# Mutating an antibody Fv against a phage tail protein

The target is a phage tail protein from Roseobacteraceae: MPETLITDTGERLLALATGSGAQVEITHIAIGDANGLAYDPSYDQTALVNEIARAPIELQSQVDANSWRVKVSFPATMQQAYVREIGAYDVDGNLVTIWAGLDVEPRQVGVVDYLIDHVLGFSRTAEGLLIVSAPDDETENFRMATTRMLAELAHQQFLQSEAIRAGLSAF

The starting Fv, numbered sequentially along each chain: VH: QVQLQQSGAELARPGASVKLSCKATGYTFTDQSIQWVKQRPGQGMEWIGAINPNNGIPRYTQKFKGKATLTADKSSSTAFMQLRSLASEDSAVYYCARLDIKRRPPLLDYWGQGTTLTVSS VL: QAVVTQESALTTSPGETVTLTCRSSTGAVREGHQANWVQEKPDHLFTGLIGGTSNRAPGVPARFSGSLIGDKAALTITGAQTEDEAIYFCALTYQGHLVFGGGTKLTVL

Computed backbone of the complex, before any changes:
């Protein structure tokens, strides 16, 4: 499976945010081709192996206290390449997270519009210390709320089914 | 036609340095990476490292860090490998090869003819 | 450090099917190892055959095919020809580096 990690720089920024009351502000997603050779990311990395494009995050949706689903698009008119690495950058241009891996299936850009739909996950120690600076993804928020509602209804239906079964057994 | 033309045979003394060249023609030099490989008789092939001419950033295997320096000159479409502190174990044939990174999957397709380096005492 | 192992030599006859293998010391060879197959003919003439396990380079005859078989990468020559007599190297990717096998000398008699 592809591996996402928080860089040493990202961890340092989160620690500074704890001490200062500030937040780490994620603003951009970068994509790279890794020069064609797959790799698993390292904590001391400060840049992608070979960045080919960077764009501001277009939409975000907070999935839980420690994770965001982000959307960013790259147009069909960009240089053709195969994406093997993705990085999240803060407002000051620091590389905070990397997603890459030996088993990453490369995705082609520069042929059709390419939408990155990506989940940025952080540890519980990052709770409240990080924001994603982008508009809310209202469609995604509605979809998640509907999914949670359907799951709760299914759970309640199961509980009702078990109560009926238990009542029948008492007779 | 894609072609990688390497520099001619080198004879060097121990402790010297040598700079090998690999001139690329037939494609956009900055679009692809150049790999460097060492071949000694009976020892097979050893990857030294690679350079992306677009940004000039090299990668090396651990064994060759400090021994090899990879560079690329965009204006001449030529990659270079400098080997320092030469010793007898550096006597080998050295190849450059293209990794076509604009393909999925990447392809190690075109090779130079090799440069023979002889380090004699 | 990863070691890539190939048969040292194989012999076949024209028209026969032969399979060369490529083993990794780190475990099963996977698609992510991006197996490459390279042919060396006399006077150091190197030609890339296969990249990314199974993708044939342009101009390479269709009798050459690549696959994963069991835990290994494999190069299969279906209907070997006398001009296929050569040394065949595989290369696997580990952490953004290439590691070559020792090469397989294929003899076609």
């Amino acid at each position: 499976m592809p591996e996402t990690l928080i860089t040493d720089t990202g961890e340092r920024l989160l620690a500074l945010a704890t001490g200062s009351g500030a937040q780490v502000e994620i603003t951009h997603i970068a994509i790279g081709d890794a020069n064609g050779l797959a790799y698993d990311p390292s904590y001391d990395q400060t840049a992608l192996v070979n960045e080919i494009a960077r764009a501001p995050i277009e939409l975000q949706s907070q999935v839980d206290a420690n994770s965001w689903r982000v959307k960013v698009s790259f147009p069909a008119t960009m240089q053709q390449a195969y994406v093997r690495e993705i990085g999240a950058y803060d407002v000051d241009g620091n590389l905070v997270t990397i997603w890459a891996g030996l088993d990453v299936e490369p995705r082609q850009v520069g042929v059709v519009d390419y939408l990155i739909d990506h989940v940025l996950g952080f540890s519980r120690t990052a709770e409240g210390l990080l924001i994603v600076s982008a508009p809310d993804d209202e469609t995604e928020n509605f979809r998640m709320a509907t999914t949670r509602m359907l799951a709760e209804l299914a759970h309640q239906q199961f509980l009702q089914s078990e109560a009926i079964r238990a009542g029948l057994s008492a007779f | 036609q894609v072609q990688l033309q390497q520099s001619g045979a080198e004879l060097a003394r121990p402790g010297a340095s040598v700079k090998l060249s690999c001139k690329a023609t037939g494609y956009t030099f900055t679009d692809q990476s150049i790999q460097w490989v060492k071949q000694r008789p009976g020892q097979g092939m050893e990857w030294i490292g690679a350079i992306n001419p677009n940004n000039g950033i090299p990668r090396y295997t651990q064994k060759f860090k400090g021994k090899a320096t990879l560079t690329a000159d965009k204006s001449s479409s030529t990659a270079f490998m400098q080997l320092r502190s030469l010793a007898s174990e550096d006597s080998a044939v050295y190849y450059c090869a293209r990794l076509d990174i604009k393909r999925r999957p990447p392809l190690l397709d075109y090779w130079g003819q090799g440069t023979t380096l002889t380090v004699s005492s | 450090q990863a070691v890539v192992t190939q048969e040292s030599a194989l012999t076949t006859s024209p028209g026969e099917t032969v399979t060369l293998t490529c083993r990794s010391s780190t475990g099963a060879v996977r698609e992510g190892h991006q197996a490459n197959w390279v042919q060396e003919k006399p006077d150091h003439l190197f030609t890339g055959l296969i990249g990314g396990t199974s993708n044939r380079a342009p101009g390479v005859p269709a009798r050459f095919s690549g696959s994963l078989i069991g835990d290994k990468a494999a190069l299969t020559i279906t209907g070997a020809q006398t001009e296929d007599e050569a040394i065949y190297f595989c290369a696997l990717t580990y952490q953004g580096h290439l590691v070559f096998g020792g090469g397989t000398k294929l003899t076609v008699l």

Every structure and binding outcome here is predicted, and none is measured.

## Variant 1

After H:N52Y, L:R30K and L:G32S (H: and L: mark the binder's heavy and light chains; target residues have no prefix), the binder is predicted to lose affinity relative to the starting design. Originally, H:N52 hydrogen-bonds to N35, L:R30 forms a salt bridge with D103, and L:G32 grazes A38 and L102. The variant cannot be placed reliably on the target, so its contacts are unknown and no single mutation takes the blame.

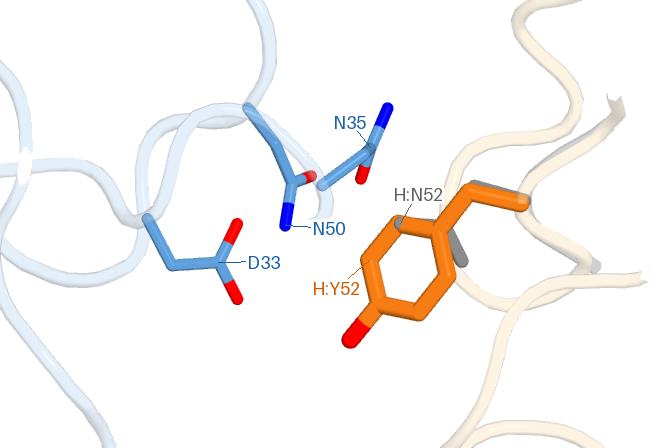
H:N52Y overlaid on the earlier pose near D33, N35 and N50, with the old side chain gray, the new one orange and target residues blue. In every panel, a dashed line is a polar contact in that particular model; only those that persist from model to model count as bonds in the text.

## Variant 2

L:T93Q weakens predicted binding. The threonine rests against target L37, whereas the glutamine variant has no dependable binding geometry. A longer side chain may be hard to accommodate beside this target loop.

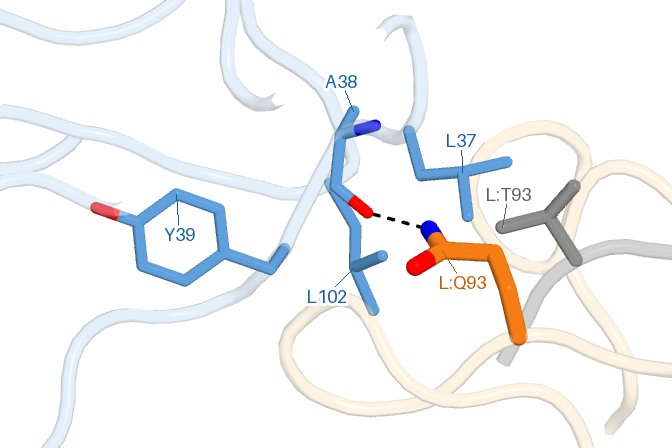
L:T93Q with target L37, A38, Y39 and L102.

## Variant 3

With H:N55F, H:R103N and L:Q95F, the computed affinity falls. In the current lead, H:N55 hydrogen-bonds to N50, L:Q95 hydrogen-bonds to the D40 backbone, and H:R103 only brushes Y82. Phenylalanine side chains cannot make such bonds, which may contribute, although the new pose is uncertain.

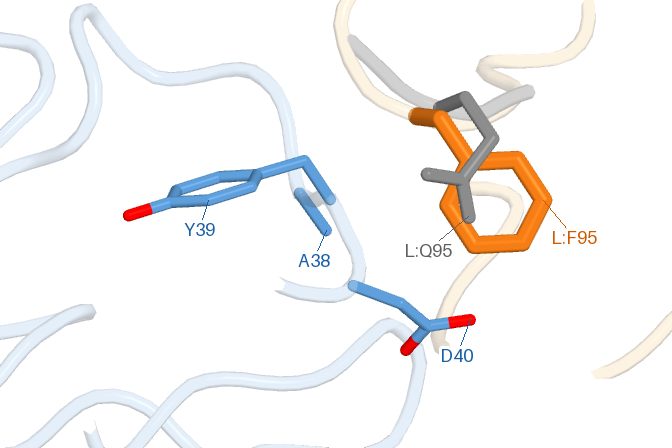
L:Q95F overlaid on the earlier pose beside target A38, Y39 and D40.

## Variant 4

H:R103I and L:T53A make the Fv bind better in the model. H:I103 skims Y82, as the arginine does, and also R84, while L:53 has no lasting target contact as either residue. Removing a positive charge near R84 might help, but these sparse contacts do not explain the gain. Both mutations pass into the current lead.

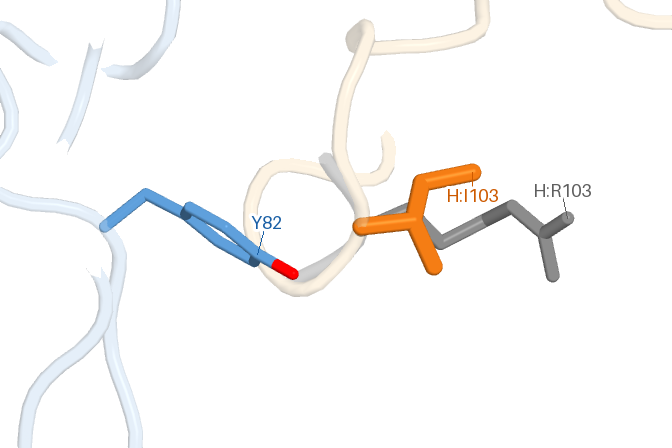
H:R103I beside target Y82.

## Variant 5

After H:Q35M, H:I57V and L:G32F, a large loss of affinity is expected relative to the current lead. Beforehand, H:Q35 lightly touches L37, H:I57 has no consistent partner, and L:G32 lies at the edge of A38 and L102. A phenyl ring in place of glycine could crowd these loops, but no trustworthy pose is available to check this.

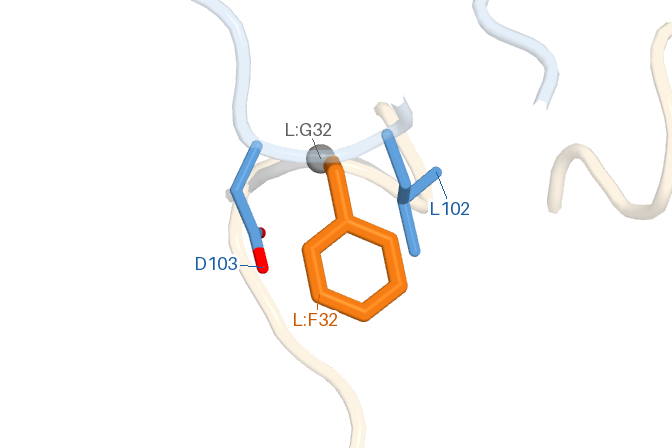
L:G32F overlaid on the earlier pose near target L102 and D103.

## Variant 6

L:T93Q, now made in the current lead, again weakens predicted binding. The threonine here fits against both L37 and A38, and glutamine once more leaves the complex poorly defined. The same result in two backgrounds suggests a local misfit.

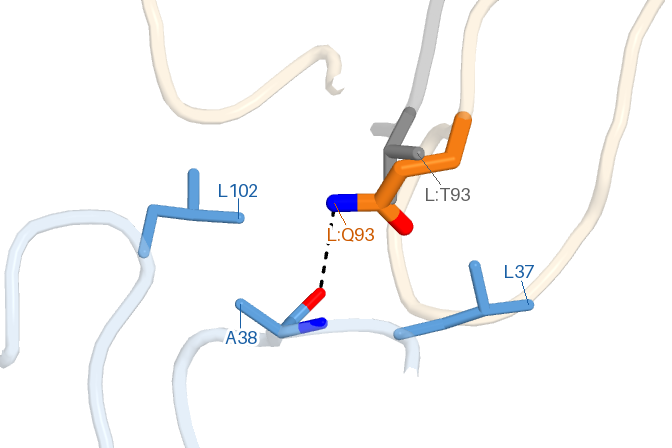
L:T93Q with target L37, A38 and L102.

## Variant 7

With H:K102F, the modelled affinity stays about where it is. The lysine lies against Q80 and hydrogen-bonds to its backbone; the phenylalanine leans on A81 instead. Elsewhere, H:N52 gains a hydrogen bond to N50 and H:P106 loses contact with G36. These exchanges appear to cancel, and the mutation is not kept.

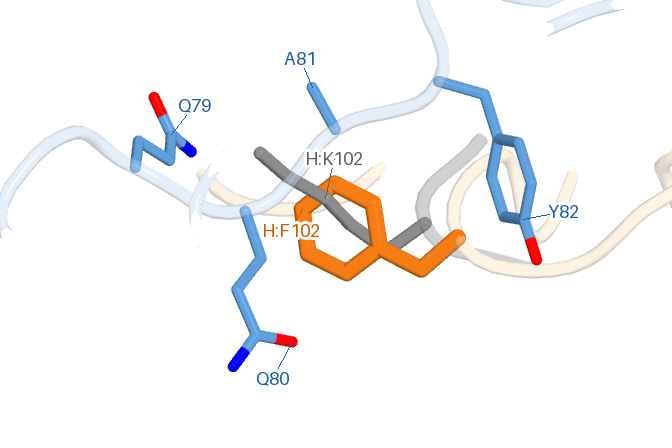
H:K102F with target Q79, Q80, A81 and Y82.

## Variant 8

L:H33W makes the Fv bind far worse in the prediction. The histidine sits against target L102, and with tryptophan no credible pose emerges. Because this mutation stands alone, the loss belongs to it, plausibly because the larger indole ring does not fit the space available.

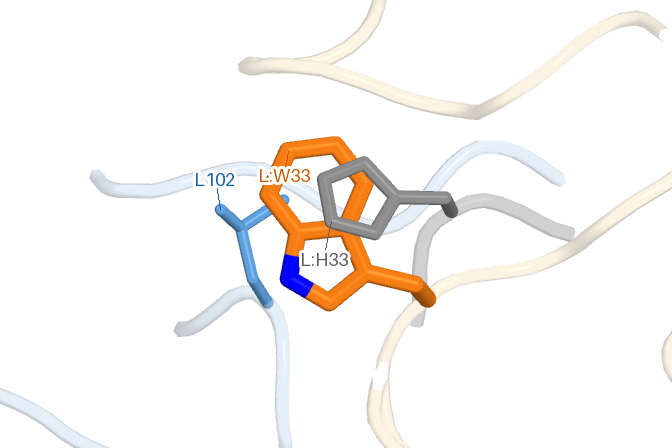
L:H33W beside target L102.

## Variant 9

After H:I101N and L:G96L, the binder shows a large computed loss in affinity. In the current lead, H:I101 covers N35 and G36, and L:G96 shares a backbone-to-backbone hydrogen bond with A38. Asparagine removes nonpolar surface, and leucine restricts the backbone more than glycine does. Either could matter, but the variant's placement is unresolved.

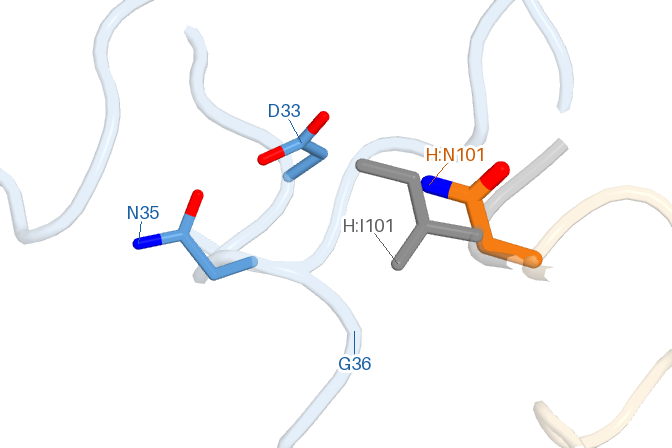
H:I101N overlaid on the earlier pose near target D33, N35 and G36.

## Variant 10

Together, H:K102L, H:I103R and H:R104E improve predicted binding. H:E104 keeps the arginine's packing against Y82 and P106, but its salt bridge is to R84 rather than E105. The target offers both charges here, so either sign can find a partner.

H:L102 gives up the bond to the Q80 backbone and only grazes Q80 and Y82. The restored H:R103 brushes Y82, and H:N52 gains a hydrogen bond to N50. The charge reversal is a plausible contributor, though it is not tested alone. All three mutations enter the current lead.

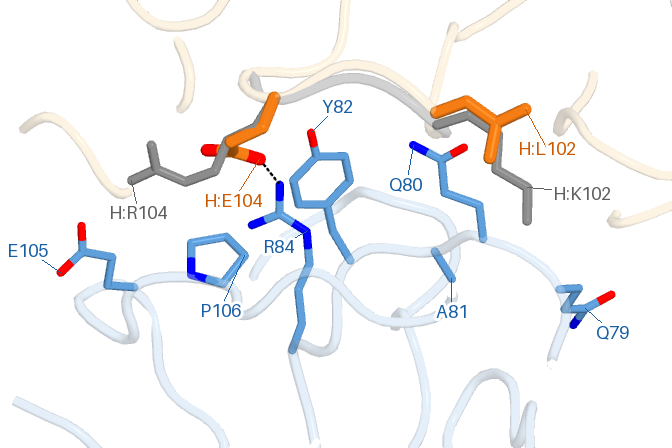
H:R104E and H:K102L with target residues including Q80, Y82, R84, E105 and P106.

## Variant 11

With H:P106N, L:Q95I and L:G96N, the expected affinity falls sharply. All three original residues engage the target: H:P106 nestles against G36 and R84, while L:Q95 and L:G96 hydrogen-bond to the backbones of D40 and A38, respectively. Replacing proline and glycine may reshape both CDR3 loops, but the new arrangement is too uncertain to interpret.

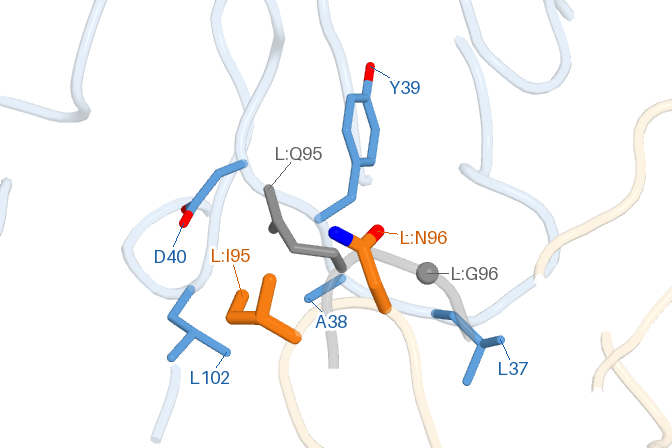
L:Q95I and L:G96N with target L37, A38, Y39, D40 and L102.

## Variant 12

H:L99F and H:L102I make the Fv bind much worse in the model. H:F99 meets G36 and L37 just as the leucine does, and H:I102 remains marginal to Q80 and Y82. The contacts therefore do not explain the loss. A poorer fit of the rigid ring against the target loop is one possibility.

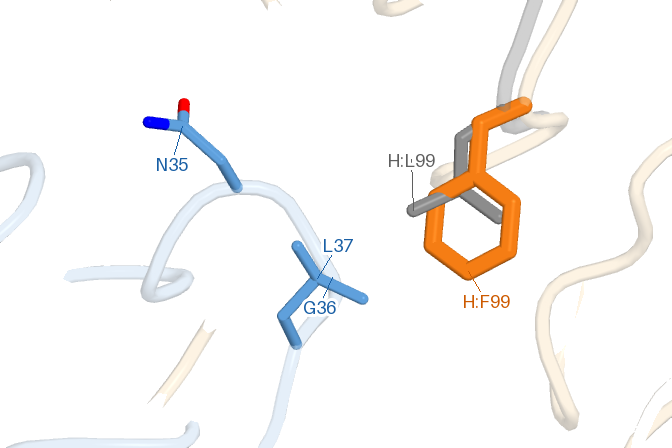
H:L99F with target N35, G36 and L37.

## Variant 13

After H:P105D, the binder is predicted to gain affinity over the current lead. Neither residue makes sustained contact with the target. Its neighbour H:E104, however, trades the R84 salt bridge for a backbone hydrogen bond to that residue, and comes close to the like-charged E105. These mixed changes do not clearly account for the gain, which may reflect a freer CDR-H3 backbone. The mutation is carried forward.

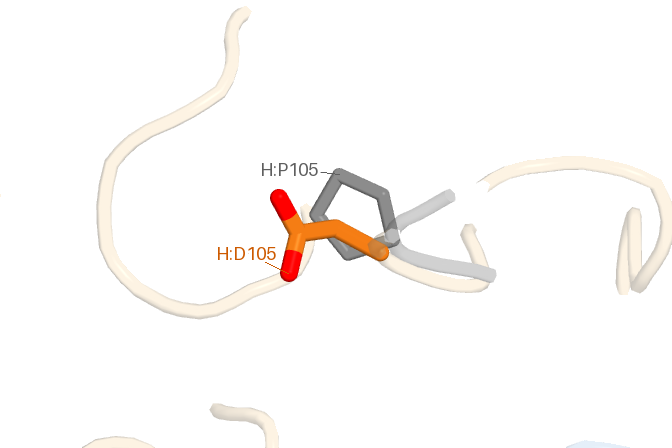
H:P105D, with no target residue near enough to be drawn.

## Variant 14

L:T93L weakens computed binding. Leucine keeps the threonine's contacts with L37 and A38, but H:P106 loses R84, L:R30 loses its salt bridge to D103, and L:Q34 loses its hydrogen bond to the G36 backbone. The extra bulk may push the target slightly out of position, preserving local packing at a cost elsewhere.

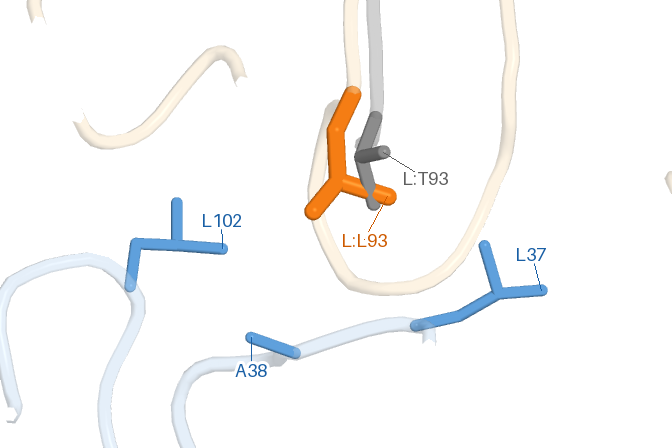
L:T93L with target L37, A38 and L102.

## Variant 15

With L:T93N and L:G96Y, the predicted affinity is essentially unchanged. L:N93 still touches L37 and now hydrogen-bonds to the A38 backbone. L:Y96 loses the glycine's bond to A38 but lies against L37, Y39 and V49, while L:Q34 loses its packing with A38. The new contacts may offset the lost ones, so glycine is dispensable at least in this pairing. Neither mutation is kept.

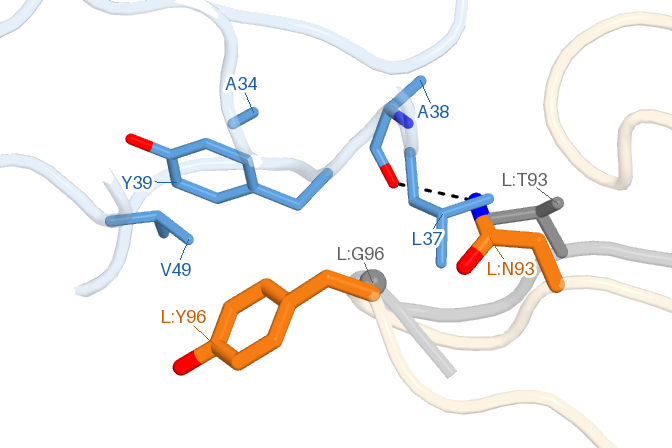
L:G96Y and L:T93N with target A34, L37, A38, Y39 and V49.

## Variant 16

H:I101M, L:R30K and L:H33E make the Fv bind worse in the prediction. H:M101 reaches N35 as well as G36, and H:L99 and H:L102 gain contacts with G36 and Q80, respectively. However, L:K30 loses the D103 salt bridge and merely skims L102. L:E33 retains the histidine's contact with L102, but neighbouring L:Q34 loses its bonds to G36 and A38 and its packing with L37. The CDR-L1 losses probably outweigh the heavy-chain gains.

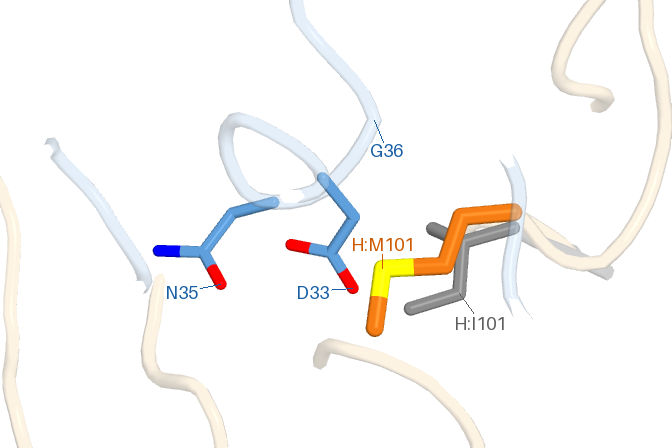
H:I101M with target D33, N35 and G36.

## The resulting design

The best design overall is variant 13: VH: QVQLQQSGAELARPGASVKLSCKATGYTFTDQSIQWVKQRPGQGMEWIGAINPNNGIPRYTQKFKGKATLTADKSSSTAFMQLRSLASEDSAVYYCARLDILREDPLLDYWGQGTTLTVSS VL: QAVVTQESALTTSPGETVTLTCRSSTGAVREGHQANWVQEKPDHLFTGLIGGASNRAPGVPARFSGSLIGDKAALTITGAQTEDEAIYFCALTYQGHLVFGGGTKLTVL

It differs from the start by H:K102L, H:R104E, H:P105D and L:T53A. Its predicted binding is far better than that of the starting Fv, although confidence in the modelled interface is only moderate.

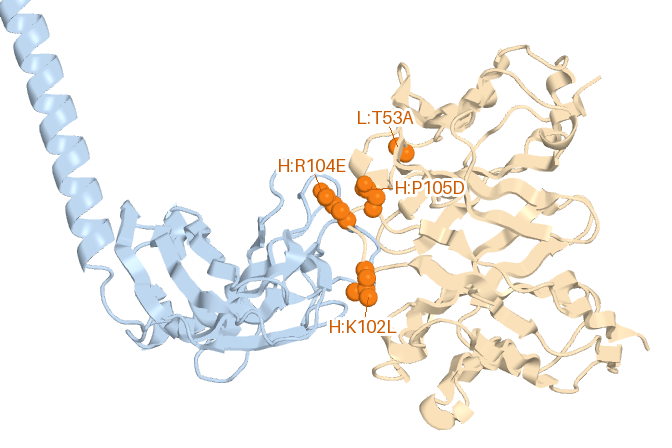
The whole final complex, with the target pale blue, the binder pale orange and side chains that differ from the start as orange spheres.

## What this target wants from a binder

The predictions favor a close fit around the target loop from N35 to D40. Aliphatic H:L99, H:I101 and L:L98, together with H:P106, cover G36 and L37. L:Q34, L:Q95 and the backbone of L:G96 hydrogen-bond to the loop's main chain, while the amides H:N52 and H:N55 bond to N35 and N50. At L:93, compact threonine is preferred to glutamine or leucine, and asparagine is tolerated alongside L:G96Y.

At target L102 and D103, the models favor histidine at L:33 for packing and arginine at L:30 for the salt bridge, though the arginine is never changed alone.

The tip of CDR-H3 offers the most freedom. H:102 accepts lysine, phenylalanine or leucine. The best predicted combination has glutamate at H:104, against Y82, R84 and P106, followed by aspartate rather than proline at H:105.

The clearest things to avoid are tryptophan at L:33 and glutamine or leucine at L:93. Phenylalanine at H:99 or L:32, and asparagine at H:101 or H:106, also accompany large predicted losses, but that evidence comes only from combined mutations.